Client: Which surface does this minibinder cover on its target, the ribonuclease P protein component from a Bacillota bacterium?

Target: MVKKENRLRRRNDFTRVYKKGKSYANKYLVVYVLPNGRAVDRFGFSVGKRVGKAVTRNRMRRRLREICRLHVGLLTPGYDIVVIPRNPALEVDYDTIKRALRHLFHKAGIFRNNQ

Starting binder: FSEKEKAVFEKLEALKNEYVDIYEGYKDPEDAKRALRNTYEEAKEIFEKEYKASSKPEFKDELESLFITIKTQKEVLIDMIEEAEQ

Predicted starting complex, target first:
Amino acid sequence: MVKKENRLRRRNDFTRVYKKGKSYANKYLVVYVLPNGRAVDRFGFSVGKRVGKAVTRNRMRRRLREICRLHVGLLTPGYDIVVIPRNPALEVDYDTIKRALRHLFHKAGIFRNNQ
Amino acid sequence: FSEKEKAVFEKLEALKNEYVDIYEGYKDPEDAKRALRNTYEEAKEIFEKEYKASSKPEFKDELESLFITIKTQKEVLIDMIEEAEQ
Repeated sequence: MVKKENRLRRRNDFTRVYKKGKSYANKYLVVYVLPNGRAVDRFGFSVGKRVGKAVTRNRMRRRLREICRLHVGLLTPGYDIVVIPRNPALEVDYDTIKRALRHLFHKAGIFRNNQ
Repeated sequence: FSEKEKAVFEKLEALKNEYVDIYEGYKDPEDAKRALRNTYEEAKEIFEKEYKASSKPEFKDELESLFITIKTQKEVLIDMIEEAEQ
């Protein structure tokens, strides 16, 4: 589980990130990144009806949360980060999703200097 | 990128920014969804034209990345409108 301090939950926070954040995309995911002025990163997950049925959505949320949880210490703090799975992500395994998300973290340049 | 290529990116970014304005200002959910789809179709026409016309891999890759975000953001915002109706 991503800790409460690292969660982006409010609708207005999501729309602010979409409006002001930078976006990065690959085959599987879209990621938005916005400086937030805080001491910590916050992760939001956009996994709505377009992703599938409740079981499929919950599985995807769990995968994305776990990957982000493992990266909290590896990423530069101070960003609001929204992760959005695309339909091809539904057909691949956890390791493929992890590589796809790491790819976008690299494109966004938000890994800490020694990563 | 050339000035022409930069103008294409600026035009697509402007259309993407319209999405959030549509979402934040809507009064009728069906009007908002229609406006999002119309904005998407405009972006799609630009993307398809410019993607087909270019042979530059770097331009095509960046153009496709931007279009993917445009398509995905429309879908996300439509989901959010429909969730608010419930």

Consultant: Its first and third helices cover a partly hydrophobic sheet and neighboring helices rich in arginine and lysine. All structures and binding effects here are computed predictions, not measurements. Replaced residues are always the binder's, and their contact partners the target's.

Client: What about E24->W, S65->F and T69->I? E24 forms a salt bridge with target K19, S65 grazes A25 and K107, and T69 rests on S23.

Consultant: Predicted binding is weaker. W24 lies against target T15 and I69 adds A25, which binder I68 loses. The added grease may not repay the missing salt bridge.

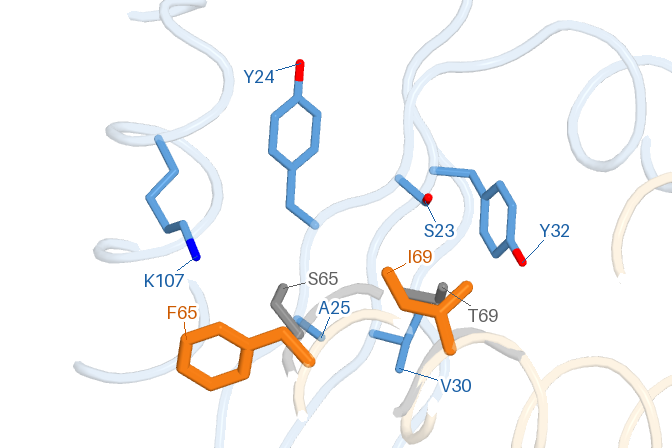
T69->I and S65->F near target S23, A25 and K107, with old side chains gray, new ones orange and target residues blue. In every panel, a dashed line is a polar contact in that particular model; the text counts only contacts that most of the models share.

Client: And D21->Q, E75->Q and D79->E? D21 pairs with target K19, E75 brushes R50, and D79 holds R50 by both backbone and side chain.

Consultant: This variant is predicted to be damaging. E79 extends to target G48 and K49, but Q21 leaves K19. Removing two acids beside a basic surface is a plausible cause.

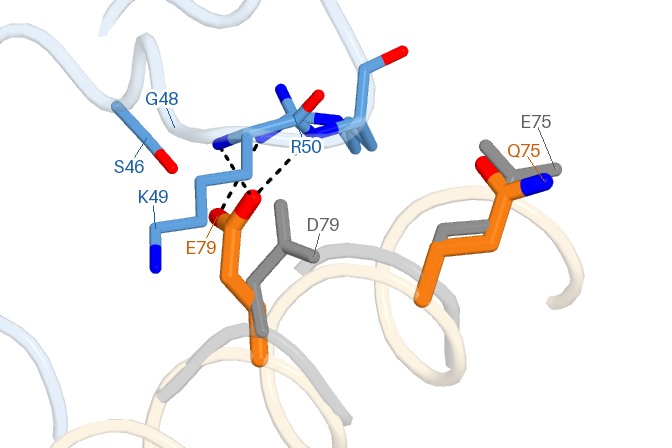
D79->E and E75->Q near target G48, K49 and R50.

Client: How about K16->Q, V20->E and T72->V? K16 hydrogen-bonds to target S23, V20 meets Y18 and K19, and T72 covers V30 and I84.

Consultant: Predicted binding is far weaker, with no reliable placement of the binder. Pressing a charge against target Y18 could be responsible.

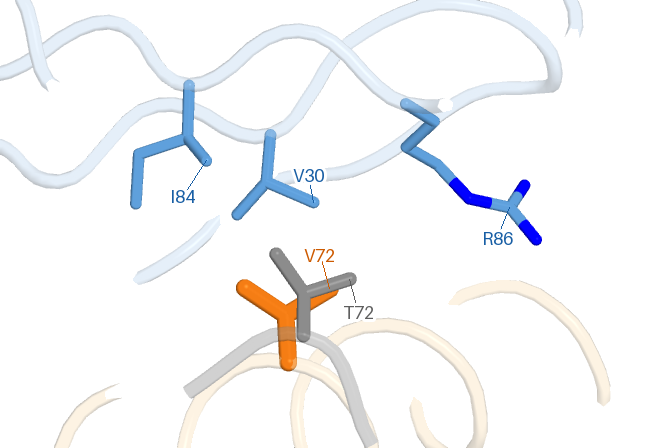
T72->V beside target V30, I84 and R86.

Client: Binder Q73 hydrogen-bonds to target Y32, V76 nestles against Y18 and I84, and D79 holds R50. What of Q73->P, V76->F and D79->Y?

Consultant: They are predicted to be severely deleterious, leaving the complex uncertain. Proline probably disturbs the third helix, and the rings may crowd the interface.

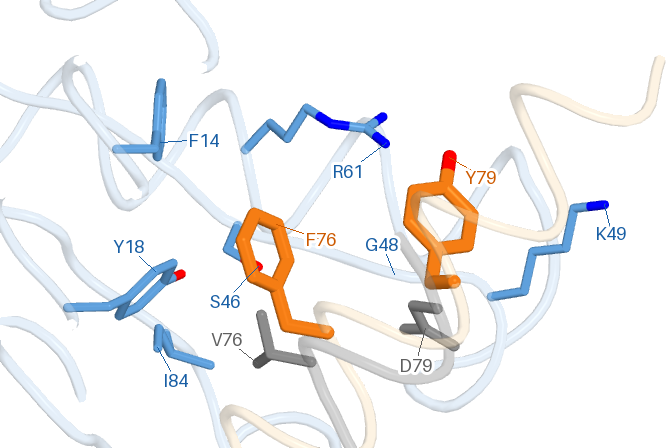
V76->F and D79->Y among target Y18, G48, K49 and I84.

Client: Consider I68->L, V76->I and Q86->D. I68 touches target A25 and R86, V76 meets Y18 and I84, and terminal Q86 skims K49.

Consultant: Much weaker binding is predicted. I76 trades target I84 for Y32, and the binder shifts, losing its D21 salt bridge and Y23 hydrogen bond. Even one extra carbon may fit poorly at 76.

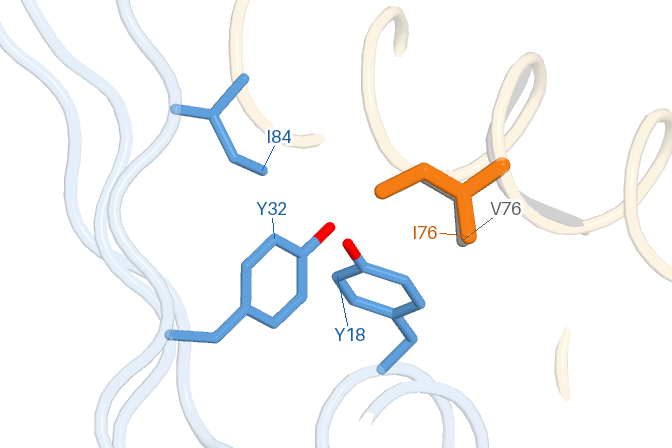
V76->I near target Y18, Y32 and I84, with the old binder overlaid on the new pose.

Client: What about Y23->F, M80->Q and A84->Q? Y23 hydrogen-bonds to target R11 and touches T15, M80 leans on R11, and A84 just reaches it.

Consultant: The set is predicted to be deleterious. F23 still touches R11 but lacks the bonding hydroxyl, and Q80 makes no lasting contact. Either loss could matter.

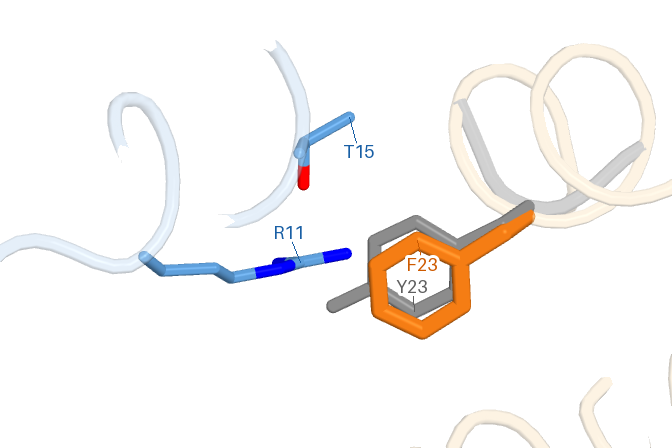
Y23->F beside target R11 and T15.

Client: And N17->D, V76->A and D79->E? N17 grazes target K19, V76 meets Y18 and I84, and D79 holds R50.

Consultant: Predicted binding is much weaker. A76 no longer reaches I84, likely leaving a gap, while E79 bonds to the target backbone without the salt bridge.

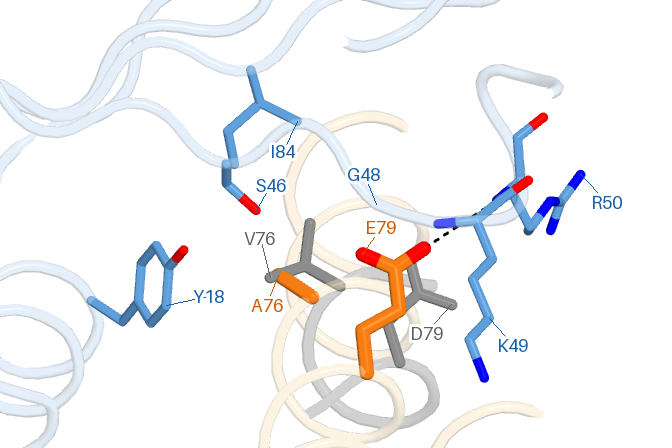
D79->E and V76->A near target Y18, R50 and I84.

Client: How do E24->Q, T69->I and M80->H fare? The original residues contact target K19, S23 and R11, respectively.

Consultant: They are predicted to be neutral, so the start remains the best design so far. Q24 moves to target T15, and I69 adds Y24 and A25, perhaps offsetting the lost K19 and R11 contacts.

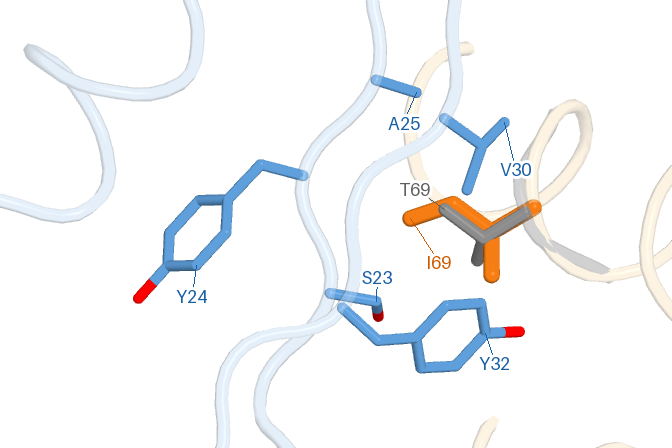
T69->I beside target S23, Y24 and A25.

Client: Take D21->N, Q73->R and E83->H. D21 pairs with target K19, Q73 bonds to Y32, and E83 skims G48.

Consultant: This is predicted to be highly damaging, and no dependable arrangement emerges. Arginine may be too long and too positive for the space beside Y32.

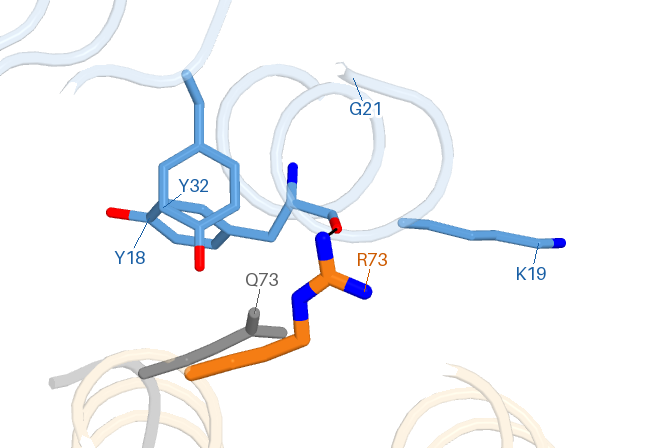
Q73->R near target Y18, K19 and Y32.

Client: What about N17->W, V20->A and V76->L? N17 brushes target K19, V20 meets Y18 and K19, and V76 meets Y18 and I84.

Consultant: Weaker binding is predicted. L76 adds target Y32, but W17 and A20 lack steady partners, and binder D21 and Y23 lose their polar links. The first helix seems less well seated.

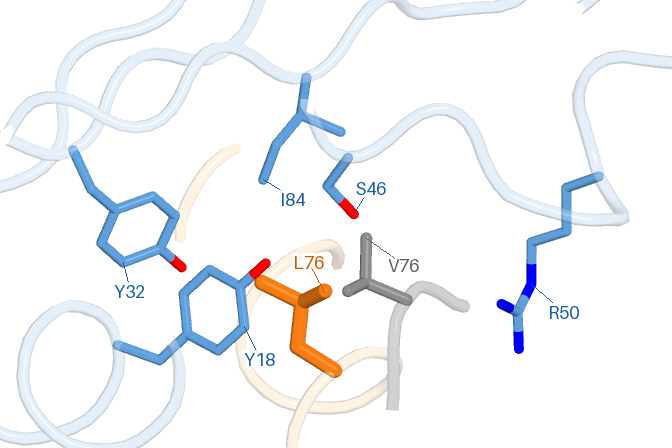
V76->L among target Y18, Y32 and I84.

Client: And Y23->R, D79->A and Q86->R? Y23 lies on target R11 and T15, D79 holds R50, and Q86 grazes K49.

Consultant: Predicted binding is far weaker, without a trustworthy pose. Adding positive charge while removing an acid probably suits this basic surface poorly.

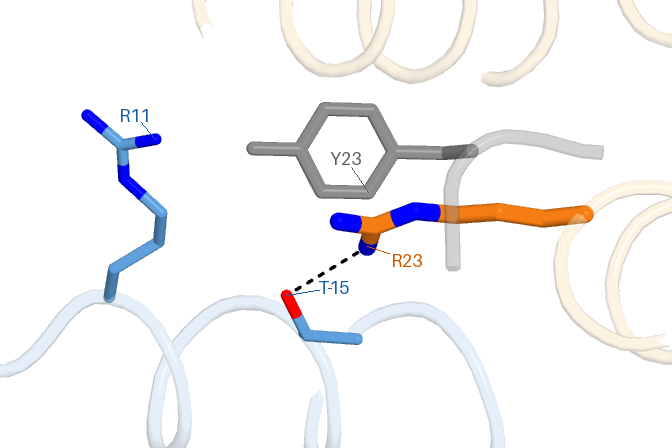
Y23->R beside target R11 and T15.

Client: Consider Q73->T, V76->M and Q86->W. Q73 bonds to target Y32, V76 meets Y18 and I84, and Q86 skims K49.

Consultant: The variant is predicted to be strongly deleterious. T73 keeps the bond and M76 adds target S46, but binder D79 loses its bond to the R50 backbone. Methionine's length may displace the helix.

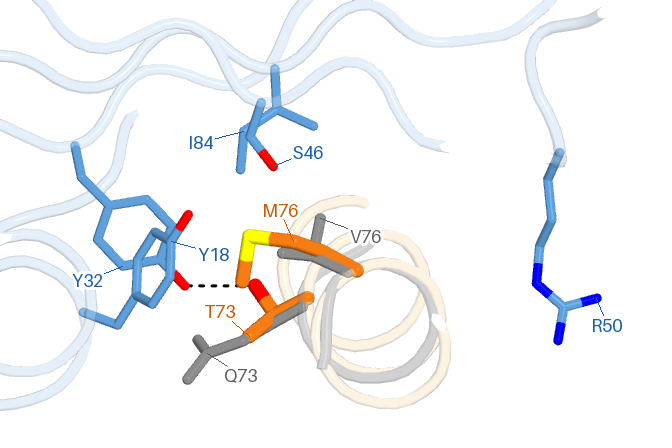
V76->M and Q73->T near target Y18, Y32, S46 and I84.

Client: What of E75->R, V76->P and E83->R? The glutamates lightly touch target R50 and G48, and V76 sits on Y18 and I84.

Consultant: They are predicted to be very damaging, with the binder's position unresolved. A distorted helix and charge repulsion are both plausible.

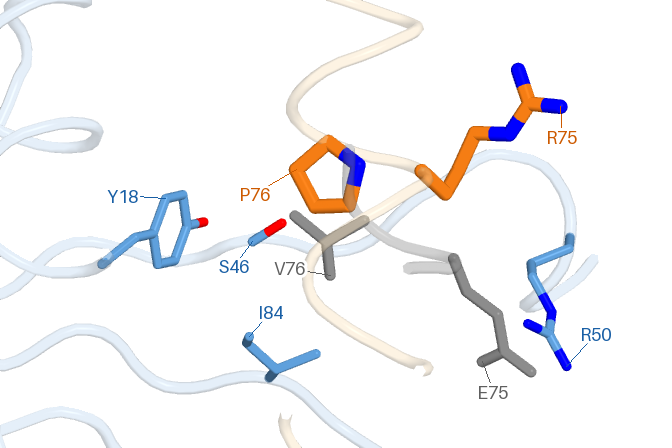
V76->P and E75->R near target Y18, R50 and I84.

Client: How about K16->S, N17->L and Y23->E? K16 bonds to target S23, N17 brushes K19, and Y23 engages R11 and T15.

Consultant: Far weaker binding is predicted, and no convincing complex forms. Glutamate's charge may be no substitute for tyrosine's ring and reach, though shortening K16 could also contribute.

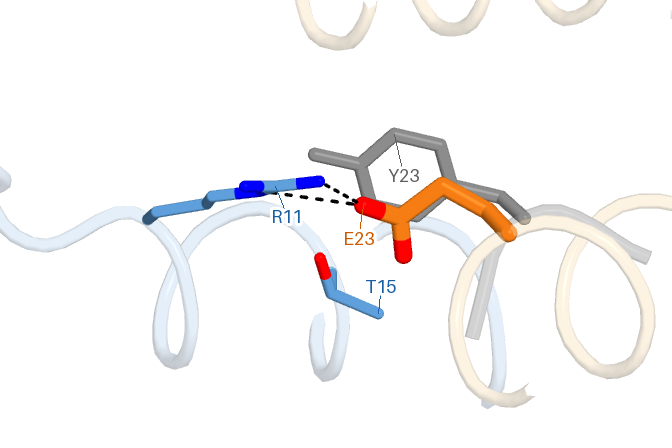
Y23->E beside target R11 and T15.

Client: And E75->S, D79->E and A84->T? E75 grazes target R50, D79 holds it, and A84 just reaches R11.

Consultant: These are predicted to be tolerated, with no real gain, and are not kept. E79 adds target G48 and K49, and T84 hydrogen-bonds to R11. The contacts don't explain why nothing improves.

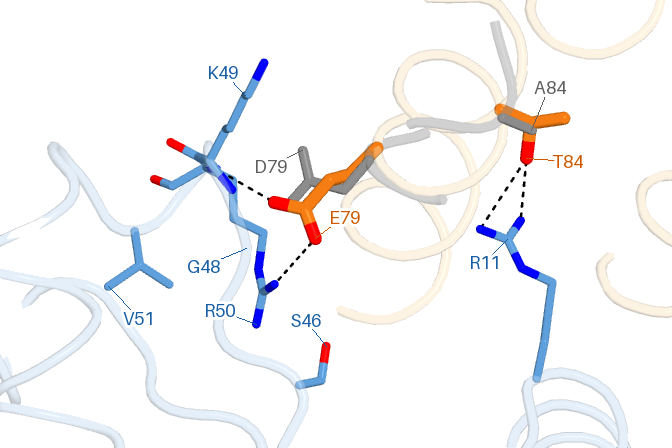
D79->E and A84->T near target R11, G48, K49 and R50.

Client: Take Y23->F, Q73->R and E75->D. Y23 bonds to target R11 and touches T15, Q73 bonds to Y32, and E75 brushes R50.

Consultant: Much weaker binding is predicted, with the binder's placement in doubt. Both hydrogen bonds may be lost, and arginine again puts positive charge near target K19.

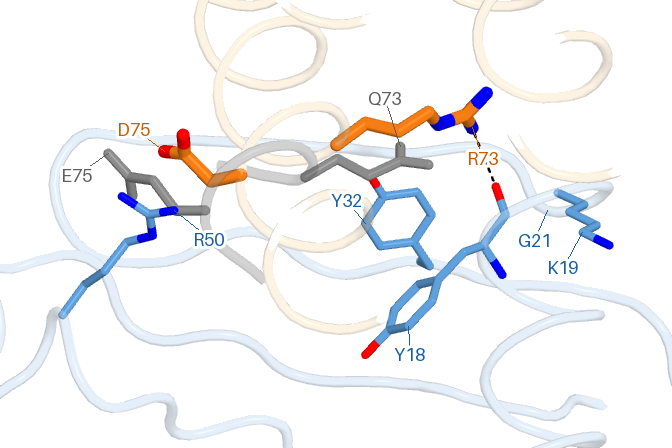
Q73->R and E75->D near target Y18, K19, Y32 and R50.

Client: What about S65->A, T69->V and D79->E? S65 skims target A25 and K107, T69 rests on S23, and D79 holds R50.

Consultant: Predicted binding is far stronger, making this the best design so far. E79 lies against target G48, bonds to the K49 and R50 backbone, and keeps the salt bridge. Binder Q73 gains target Y18, and binder V76 gains R50. Since E79 also appears in variants without benefit, helix-favoring A65 and nonpolar V69, still on S23, may share the credit.

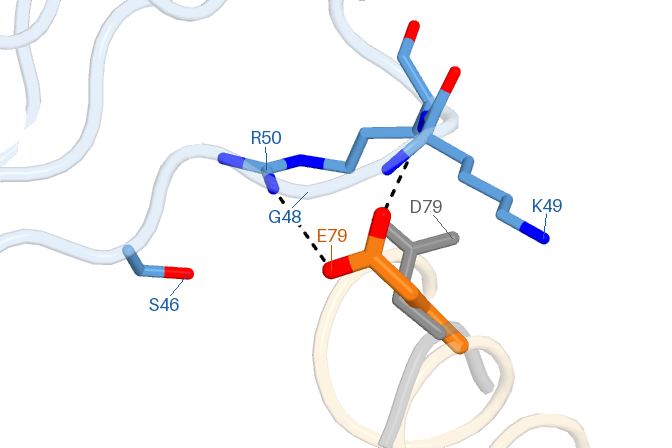
D79->E beside target G48, K49 and R50.

Client: On that design, how do S55->T, K56->S and A84->D fare? Neither loop residues S55 and K56 nor third-helix A84 steadily touch the target.

Consultant: This variant is predicted to be advantageous, and all three replacements carry forward. D84 forms a salt bridge with target R11, although binder E24 loses its own with K19. T55 and S56 have no lasting partners, so the new charge pair is a plausible contributor, though it is not isolated.

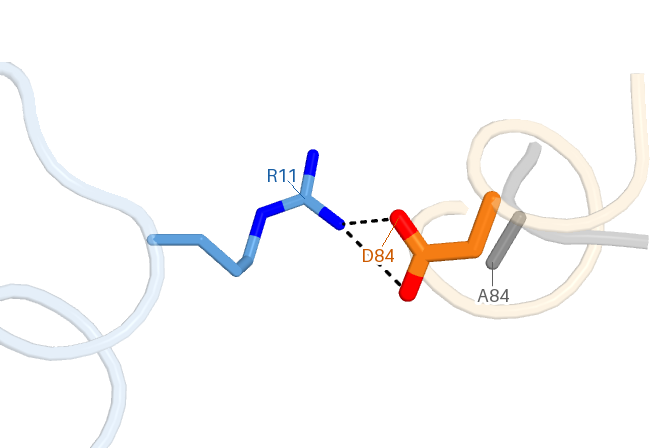
A84->D beside target R11.

Client: And E3->A, N17->G and Y19->E in the first helix? Binder N17 grazes target K19, while E3 and Y19 make no consistent contact.

Consultant: They are predicted to be beneficial and are kept. None of the new residues steadily touches the target. Binder K16 regains its bond to target S23, and Q73 leaves Y18. The effect may be indirect, since these contacts don't clearly explain it.

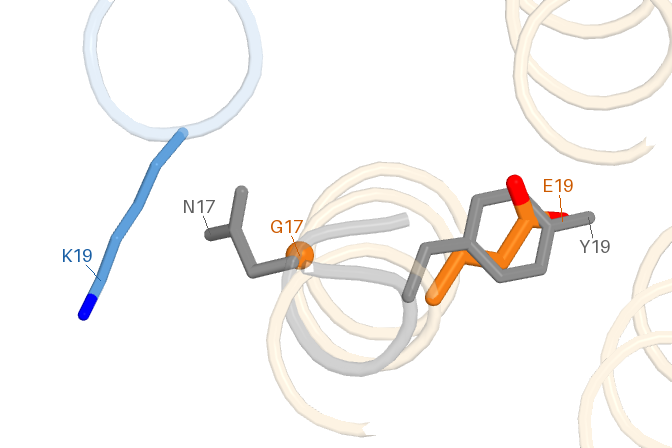
N17->G and Y19->E near target K19.

Client: Which design is best overall, and what does this target want from a binder?

Consultant: That last variant, with far stronger predicted binding than the start and a confidently modelled interface. It carries E3->A, N17->G, Y19->E, S55->T, K56->S, S65->A, T69->V, D79->E and A84->D.

Final binder: FSAKEKAVFEKLEALKGEEVDIYEGYKDPEDAKRALRNTYEEAKEIFEKEYKASTSPEFKDELEALFIVIKTQKEVLIEMIEEDEQ

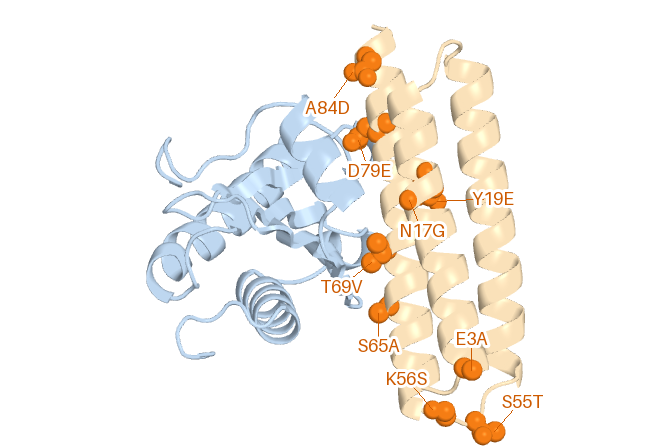
The final complex, with the target pale blue, the binder pale orange and side chains that differ from the start as orange spheres.

The predictions favor a snug, mostly nonpolar center: binder I68, V69 and T72 on the target's sheet, and V20, V76 and M80 around target Y18. Valine appears to be the preferred size at 76, since every variant replacing it fares worse, though always alongside other replacements.

Around that center, they favor hydrogen bonds from binder K16, Y23 and Q73 to target S23, R11 and Y32, respectively. Acids suit the basic rim: in the final model, binder E24 pairs with target K19, E79 with R50, and both E83 and D84 with R11. The predictions argue against adding arginine along this interface, putting proline in the third helix, or giving up tyrosine at 23.